# Side chains at the edge of a helix: a minibinder for a Streptomyces EF-hand protein

The binder covers a patch on an EF-hand domain-containing protein from Streptomyces, where a helix ends and runs into a loop, with an arginine from another helix nearby.

Target: MSLSDYQQKIADRFHTFDQDGDGAVSVADFEGLAQSVLREYALAPTTPKGKALISAARKFGQDLVALADANGDGEVDQEEFVNAASTRLRNNPEGLTKLVRPWATAVLAVADADGDGQVTVAEWARMLRAMRATPERAQAKAEAIDADGDGTVSVDEVLATIVAFYTTDEPAHEFAAAR

Starting binder, 75 residues: SEELLREAIKAGEELITSIIQTIVAKKNAPAHVASLEDPEEKEEARRWYAEVFEERKQLTARYYERFMELKRRLQ

Co-folded model of the target and the binder:
């Protein structure tokens, strides 16, 4: 079956989530990502920020499965992910924002090294590397998200980038200095 | 070369970041452990920190060796 340009962009994104290449993503995968990030930051899962990150990852995974898991097996394959993005997210920026904001908020709180509410471009680039989101291009992606060029990254800037990715036909490299 | 210099600067920044994160975590770990009420959670947190600090010795050593290698190659 031929995919549209949008659907191909989303399918390519799915492959970045499916790092072990088994063709499926589950709640456990998102919880594992959160645990890996906490280890990278030397931040215990029992701290308030650690608990918040684990909880946000679990909730995000549960919401994604509820949205996309057509056959009810607790896993989301590529076809399910692309279909859910195309039919449930593409024309629903508010729903997508609601889905992603708790996760983005928890991630930025961990990235905020001194707790002052300000995440620098460098701190965000480090977080992107910890999440294994295009490690070679993490600095460029963090710079691109900083829309007003003030050297910091806000939750709203992260959300705007994610929402634009799923709600427009713009190629993936416009939103991240991906390949 | 300019490319070698950029790599060395990036490696130095990565090294400094790694050192600072370990220092901050070591400084904060006792307070985080003390803030937990459940004795089993306290012990789990102590063990977690011990394991992570050991892992970070290896990580920071790798950043240091990479930085020193690039520094030697710079003219």
């Amino acid at each position: 079956m031929s995919l549209s340009d949008y659907q191909q962009k989303i399918a390519d994104r799915f492959h970045t989530f499916d790092q072990d290449g088994d063709g499926a993503v589950s709640v456990a995968d998102f919880e594992g990502l959160a645990q890996s990030v906490l280890r990278e930051y030397a931040l215990a899962p029992t701290t308030p920020k650690g608990k918040a990150l684990i909880s946000a990852a679990r909730k995000f995974g549960q919401d994604l499965v509820a949205l996309a898991d057509a056959n009810g097996d607790g896993e989301v394959d590529q076809e399910e992910f692309v279909n859910a993005a195309s039919t449930r997210l593409r024309n629903n920026p508010e729903g997508l924002t609601k889905l992603v904001r708790p996760w983005a908020t928890a991630v930025l709180a961990v990235a905020d090294a001194d707790g002052d509410g300000q995440v620098t471009v460098a701190e965000w680039a480090r977080m992107l590397r910890a999440m294994r989101a295009t490690p070679e291009r993490a600095q460029a992606k963090a710079e691109a998200i900083d829309a007003d060029g003030d050297g910091t990254v806000s939750v709203d800037e992260v959300l705007a980038t994610i929402v634009a990715f799923y709600t427009t036909d713009e190629p993936a490299h416009e939103f991240a200095a991906a390949r | 070369s300019e490319e070698l210099l950029r790599e060395a600067i990036k490696a130095g920044e990565e090294l400094i970041t790694s050192i600072i994160q370990t220092i901050v975590a070591k400084k904060n770990a006792p307070a985080h452990v003390a803030s937990l009420e459940d004795p089993e959670e306290k012990e789990e947190a102590r063990r977690w920190y011990a394991e992570v600090f050991e892992e970070r010795k290896q990580l920071t050593a790798r950043y240091y060796e990479r930085f020193m290698e690039l520094k030697r190659r710079l003219q």

The patch comprises the target's helical Leu38, Arg39, Glu40, Tyr41 and Arg126, and loop residues Ala42 through Thr47. All structures and outcomes here are computed, and no experiment confirms them.

Each trial makes substitutions in the binder and is compared with the parent sequence, the best design so far. The starting binder has no reliable predicted placement, so its contacts are unknown.

## Trial 1: Ala25Val/His32Phe/Tyr49Phe

What does greater hydrophobicity do at two first-helix positions and one second-helix position?

Result: The variant ranks lower. Its placement is also uncertain, so contacts offer no explanation.

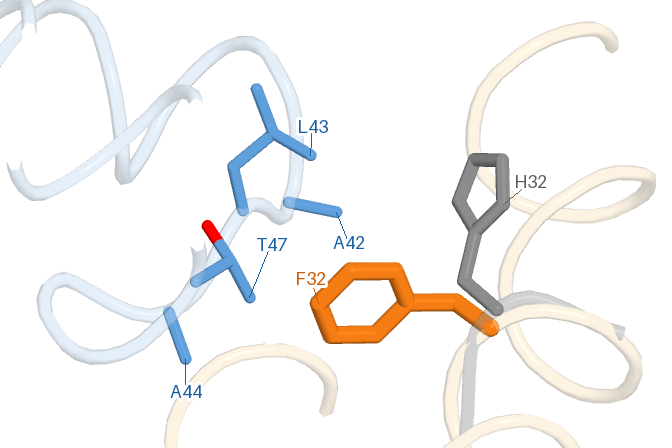
His32Phe is overlaid near target Ala42, Leu43, Ala44 and Thr47, with the old side chain gray, the new orange and the target blue. The close-ups each come from a single predicted structure, whose polar contacts are dashed; the description keeps to bonds found in a majority of the models.

## Trial 2: Ala45Val/Tyr49His

How do a branched valine and a smaller, more polar ring fare in the second helix?

Result: The calculation disfavors the pair, and the docking remains unresolved.

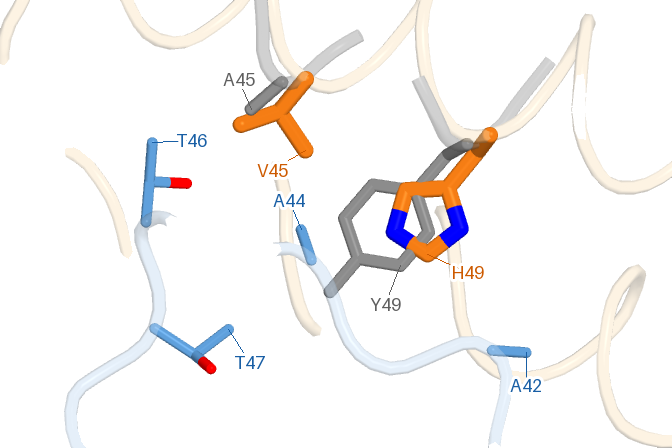
Ala45Val/Tyr49His is shown with target Ala42, Ala44, Thr46 and Thr47.

## Trial 3: Ala45Met/Tyr49Arg

What if the same positions take long, flexible side chains, one positively charged?

Result: This design ranks worse, with no dependable contacts to interpret.

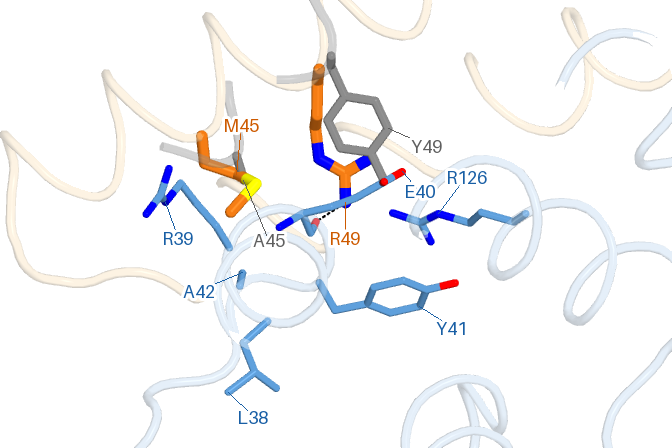
Ala45Met/Tyr49Arg is overlaid beside target Leu38 through Ala42 and Arg126.

## Trial 4: Ala45Phe/Glu55Ala/Arg56Glu

What happens when the second helix gains a ring, loses one charge and reverses another?

Result: The combination underperforms in silico and finds no definite position on the target.

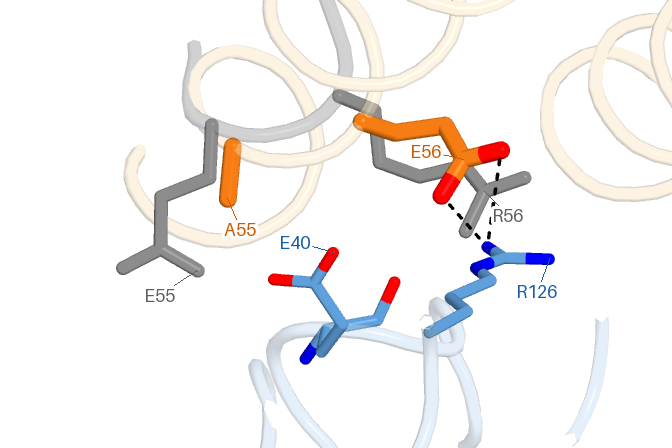
Glu55Ala/Arg56Glu is overlaid near target Glu40 and Arg126.

## Trial 5: Ala45Arg/Val52Ile

How does the second helix respond to an added positive charge and a slightly larger branched side chain?

Result: It ranks below the parent sequence, and the geometry is too uncertain to say why.

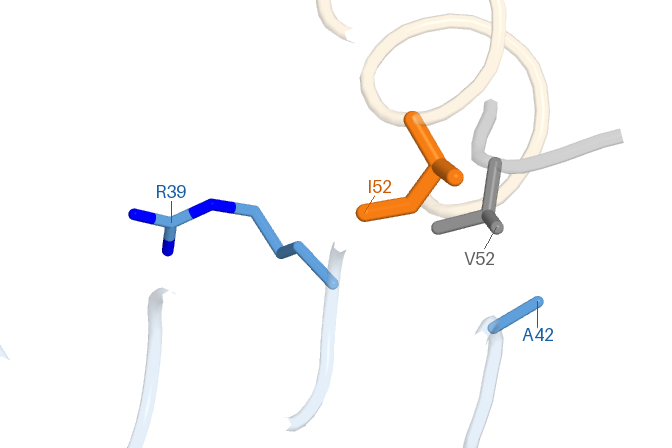
Val52Ile appears with target Arg39 and Ala42.

## Trial 6: Leu36Tyr/Tyr49Lys

What comes of placing tyrosine in the binder's connecting loop and lysine in its second helix?

Result: These substitutions are disfavored by the calculation. The interface stays undefined.

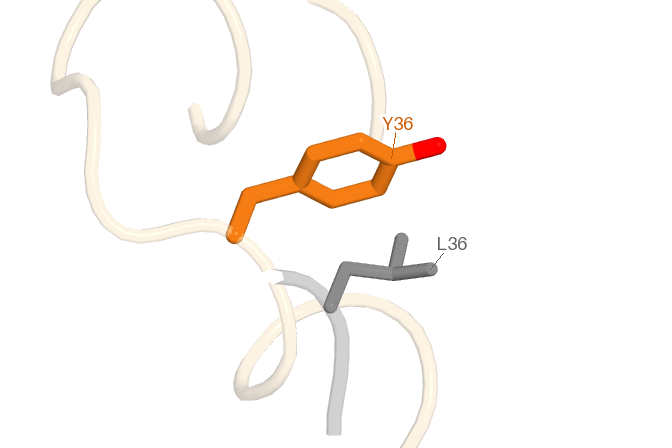
Leu36Tyr is overlaid, with no target residue near enough to draw.

## Trial 7: Glu41Asn/Ala45Thr/Glu55Leu

What if the second helix sheds two negative charges and gains a threonine?

Result: The design ranks worse, again without a trustworthy placement.

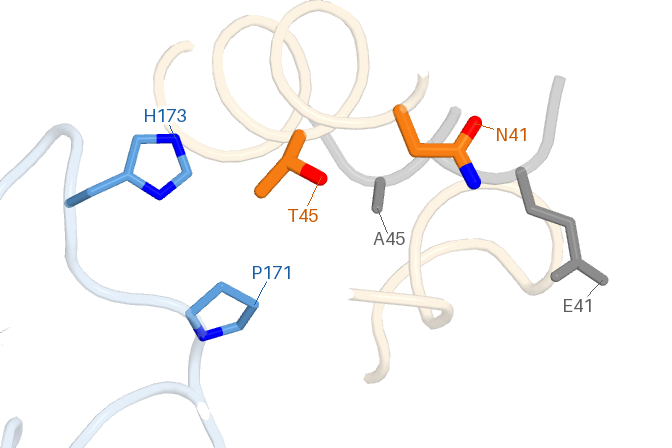
Glu41Asn/Ala45Thr is overlaid near target Pro171 and His173.

## Trial 8: Val52Ile/Glu55Gly/Arg56Lys

How do two conservative second-helix substitutions fare alongside a flexible glycine?

Result: Together they rank lower, and docking is still unclear. Glycine may weaken the helix, but its effect is not isolated.

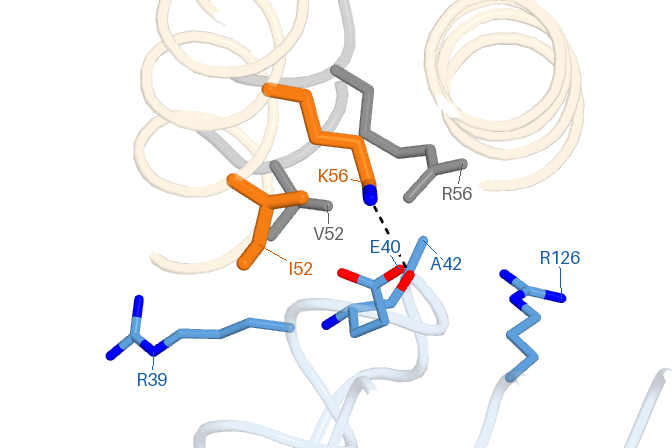
Val52Ile/Arg56Lys is shown beside target Arg39, Glu40, Ala42 and Arg126.

## Trial 9: Asn28Leu/Ala34Gly

What happens when the first helix trades a polar amide for leucine and loses a methyl group near its end?

Result: The pair is favored by the calculation and becomes the parent sequence. The binder now has a defined placement, although neither new residue consistently touches the target. The benefit may be indirect, perhaps through the shape of the helix.

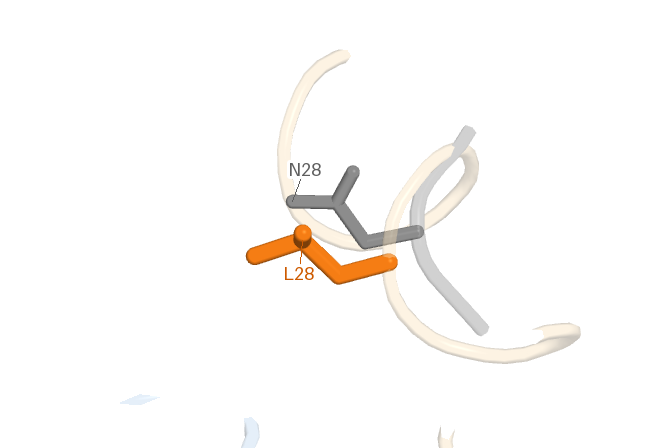
Asn28Leu is overlaid, with no target residue within drawing distance.

## Trial 10: Pro30Ile/Pro39Glu/Arg56Lys

What follows from replacing a proline in each helix and exchanging arginine for lysine? Neither proline holds a contact with the target, while binder Arg56 hydrogen-bonds to the backbone of target Arg39 and Glu40.

Result: The variant outperforms the parent sequence in silico and replaces it. Ile30 and Glu39 make no stable contact. Lys56 keeps only the Glu40 backbone bond and also rests against that residue.

Elsewhere, binder Gln21 meets target Arg126, and binder Val52 and Phe53 settle against target Ala42, while binder Tyr49 loses a hydrogen bond to the Ala42 backbone. Removing prolines may let the helices seat differently, though no single substitution can be credited.

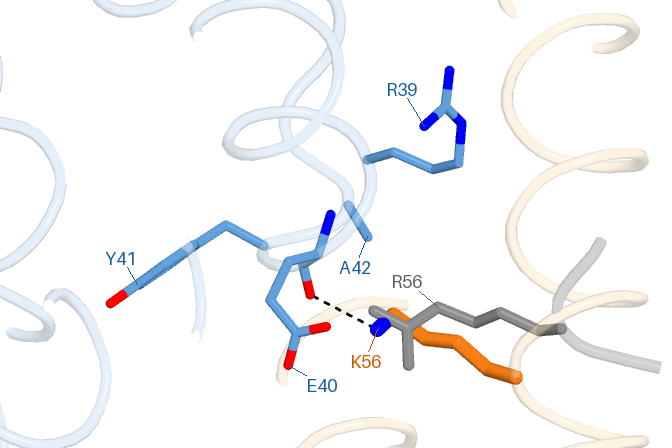
Arg56Lys is drawn with target Arg39, Glu40, Tyr41 and Ala42.

## Trial 11: Leu15Tyr/Gln21His/Phe53Leu

What if the first helix gains two rings and the second loses one? Binder Leu15 has no regular target contact, Gln21 lies against target Arg126, and Phe53 against target Ala42.

Result: The design ranks far higher, and all three substitutions are carried forward. His21 keeps the Arg126 contact, while Tyr15 and Leu53 have no consistent partner on the target. Binder Leu28 now reaches Ala42. A smaller residue at 53 may let the helices close around that alanine, and histidine's flat ring may suit arginine's flat charged group, but these effects cannot be separated.

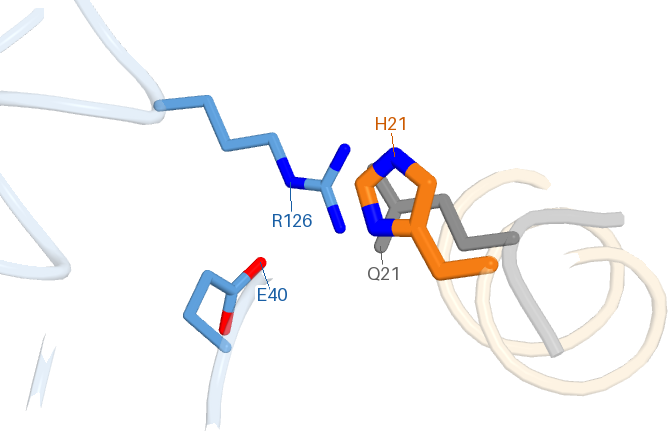
Gln21His is shown near target Glu40 and Arg126.

## Trial 12: Tyr49Glu/Glu51Met

What does moving a negative charge along the second helix do? Binder Tyr49 rests on target Ala44, and Glu51 only grazes target Arg39.

Result: The variant ranks far worse and loses its defined placement. Glutamate is plausibly a poor cover for alanine's nonpolar methyl group, although Met51 may contribute too.

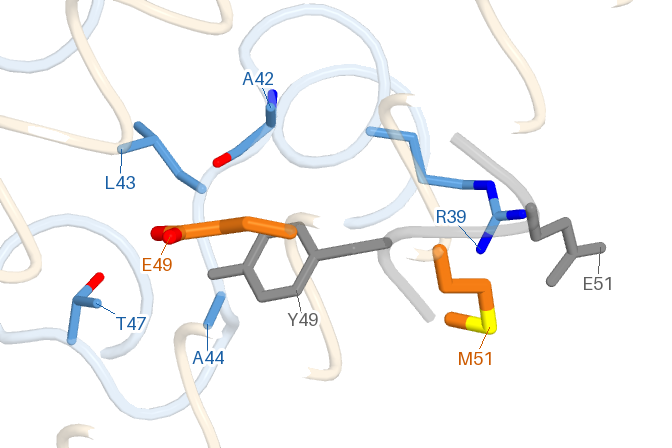
Tyr49Glu/Glu51Met appears with target Arg39, Ala42, Leu43, Ala44 and Thr47.

## Trial 13: Leu28Met/Tyr49Arg/Glu55Asp

How do methionine, arginine and a shorter acid fare at three contact positions? Binder Leu28 touches target Ala42, Tyr49 covers Ala44, and Glu55 forms a salt bridge with Arg39.

Result: The calculation strongly disfavors this set, and the docking becomes uncertain. Loss of the tyrosine ring, shared with the previous trial, is a likely cause but an unproven one.

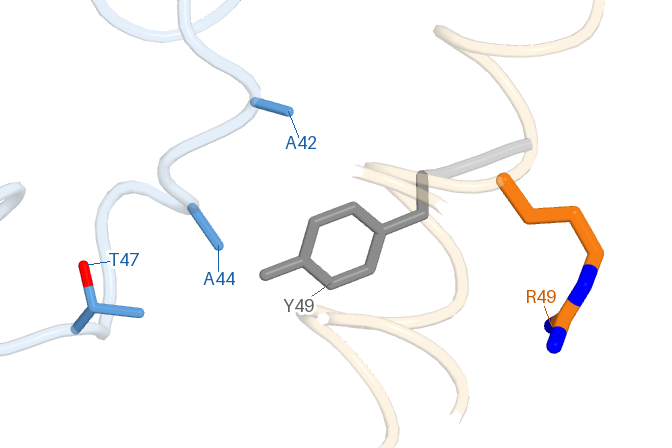
Tyr49Arg is laid onto the parent sequence's placement, near target Ala42, Ala44 and Thr47.

## Trial 14: Ala25Lys/His32Thr/Val52Phe

What if two interface residues grow and another shrinks? Binder Ala25 brushes target Ala42, His32 lies against Thr47, and Val52 nestles against Arg39 and Ala42.

Result: The design ranks far lower, and the binder shifts. Phe52 keeps valine's partners, but Lys25 only skims target Glu40 and Ala42, and Thr32 scarcely reaches Thr47.

Binder Glu41 gains packing and a backbone hydrogen bond with target Thr46, plus a salt bridge with target Lys51. Meanwhile binder His21 and Lys56 leave Arg126, and Lys56 loses its Glu40 bond. The added bulk may push the binder out of its seat, for which the new contacts apparently do not compensate.

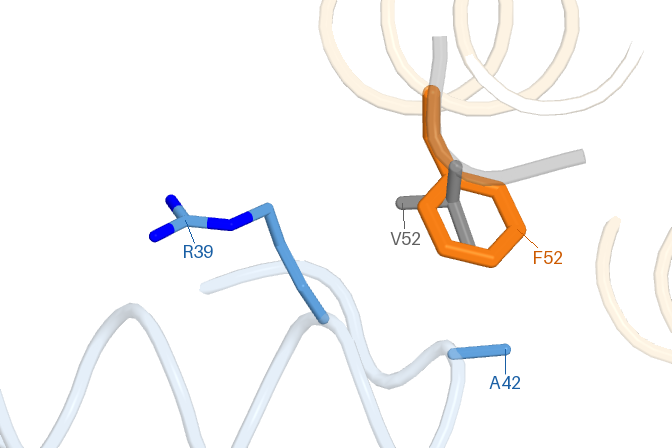
Val52Phe is drawn beside target Arg39 and Ala42.

## Trial 15: Leu28Arg/Glu55Lys

What happens with a new positive charge on each helix? Binder Leu28 sits against target Ala42, and Glu55 pairs with target Arg39.

Result: The ranking is essentially unchanged, and the parent sequence stays. Arg28 hydrogen-bonds to the backbone of target Tyr41 and lies along Leu43, while Lys55 holds no contact. Arginine's new interactions may offset the lost salt bridge, or that bridge may matter little.

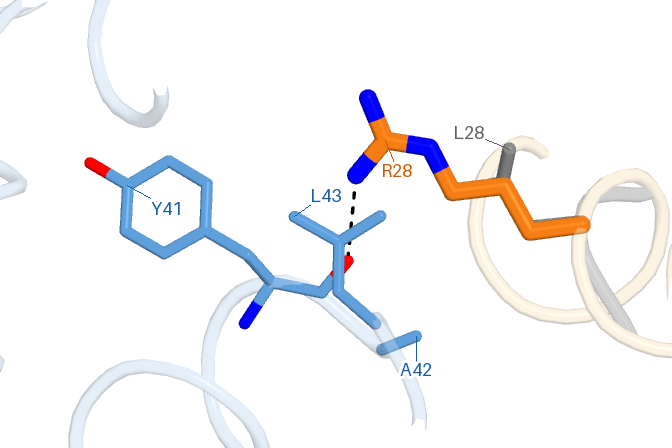
Leu28Arg is shown with target Tyr41, Ala42 and Leu43.

## What the target wants

The best design comes from trial 11. It ranks far above the start and has a confidently predicted interface.

Final binder: SEELLREAIKAGEEYITSIIHTIVAKKLAIAHVGSLEDEEEKEEARRWYAEVLEEKKQLTARYYERFMELKRRLQ

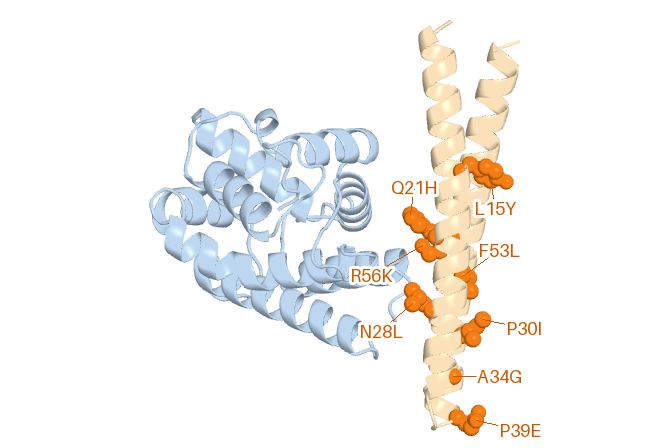
The whole final complex shows the target in pale blue and the binder in pale orange, with side chains that differ from the start as orange spheres.

The predictions favor nonpolar cover for the target's helix end and loop. Binder Trp48, never substituted, spreads its broad ring over target Leu38, Arg39 and Ala42 through Pro45. Beside it, the favored design keeps aromatic Tyr49 on Ala44 and compact Val52 against Arg39 and Ala42. Position 28 accepts leucine on Ala42, or arginine reaching the neighboring backbone when paired with Lys55.

Around this center, the predictions favor histidines at binder positions 21 and 32, against target Arg126 and Thr47, and lysine at 56, donating a hydrogen bond to the Glu40 backbone despite the like charge of Arg126 nearby. Binder Glu55 complements Arg39 but appears replaceable, at least alongside Arg28.

The changes to avoid, by these calculations, are replacing Tyr49, especially with a charged residue, and adding bulk at 25 and 52 while shrinking 32. Positions away from the interface also deserve attention, since every favored set includes some. Because substitutions always come in groups, each single-position preference remains an inference.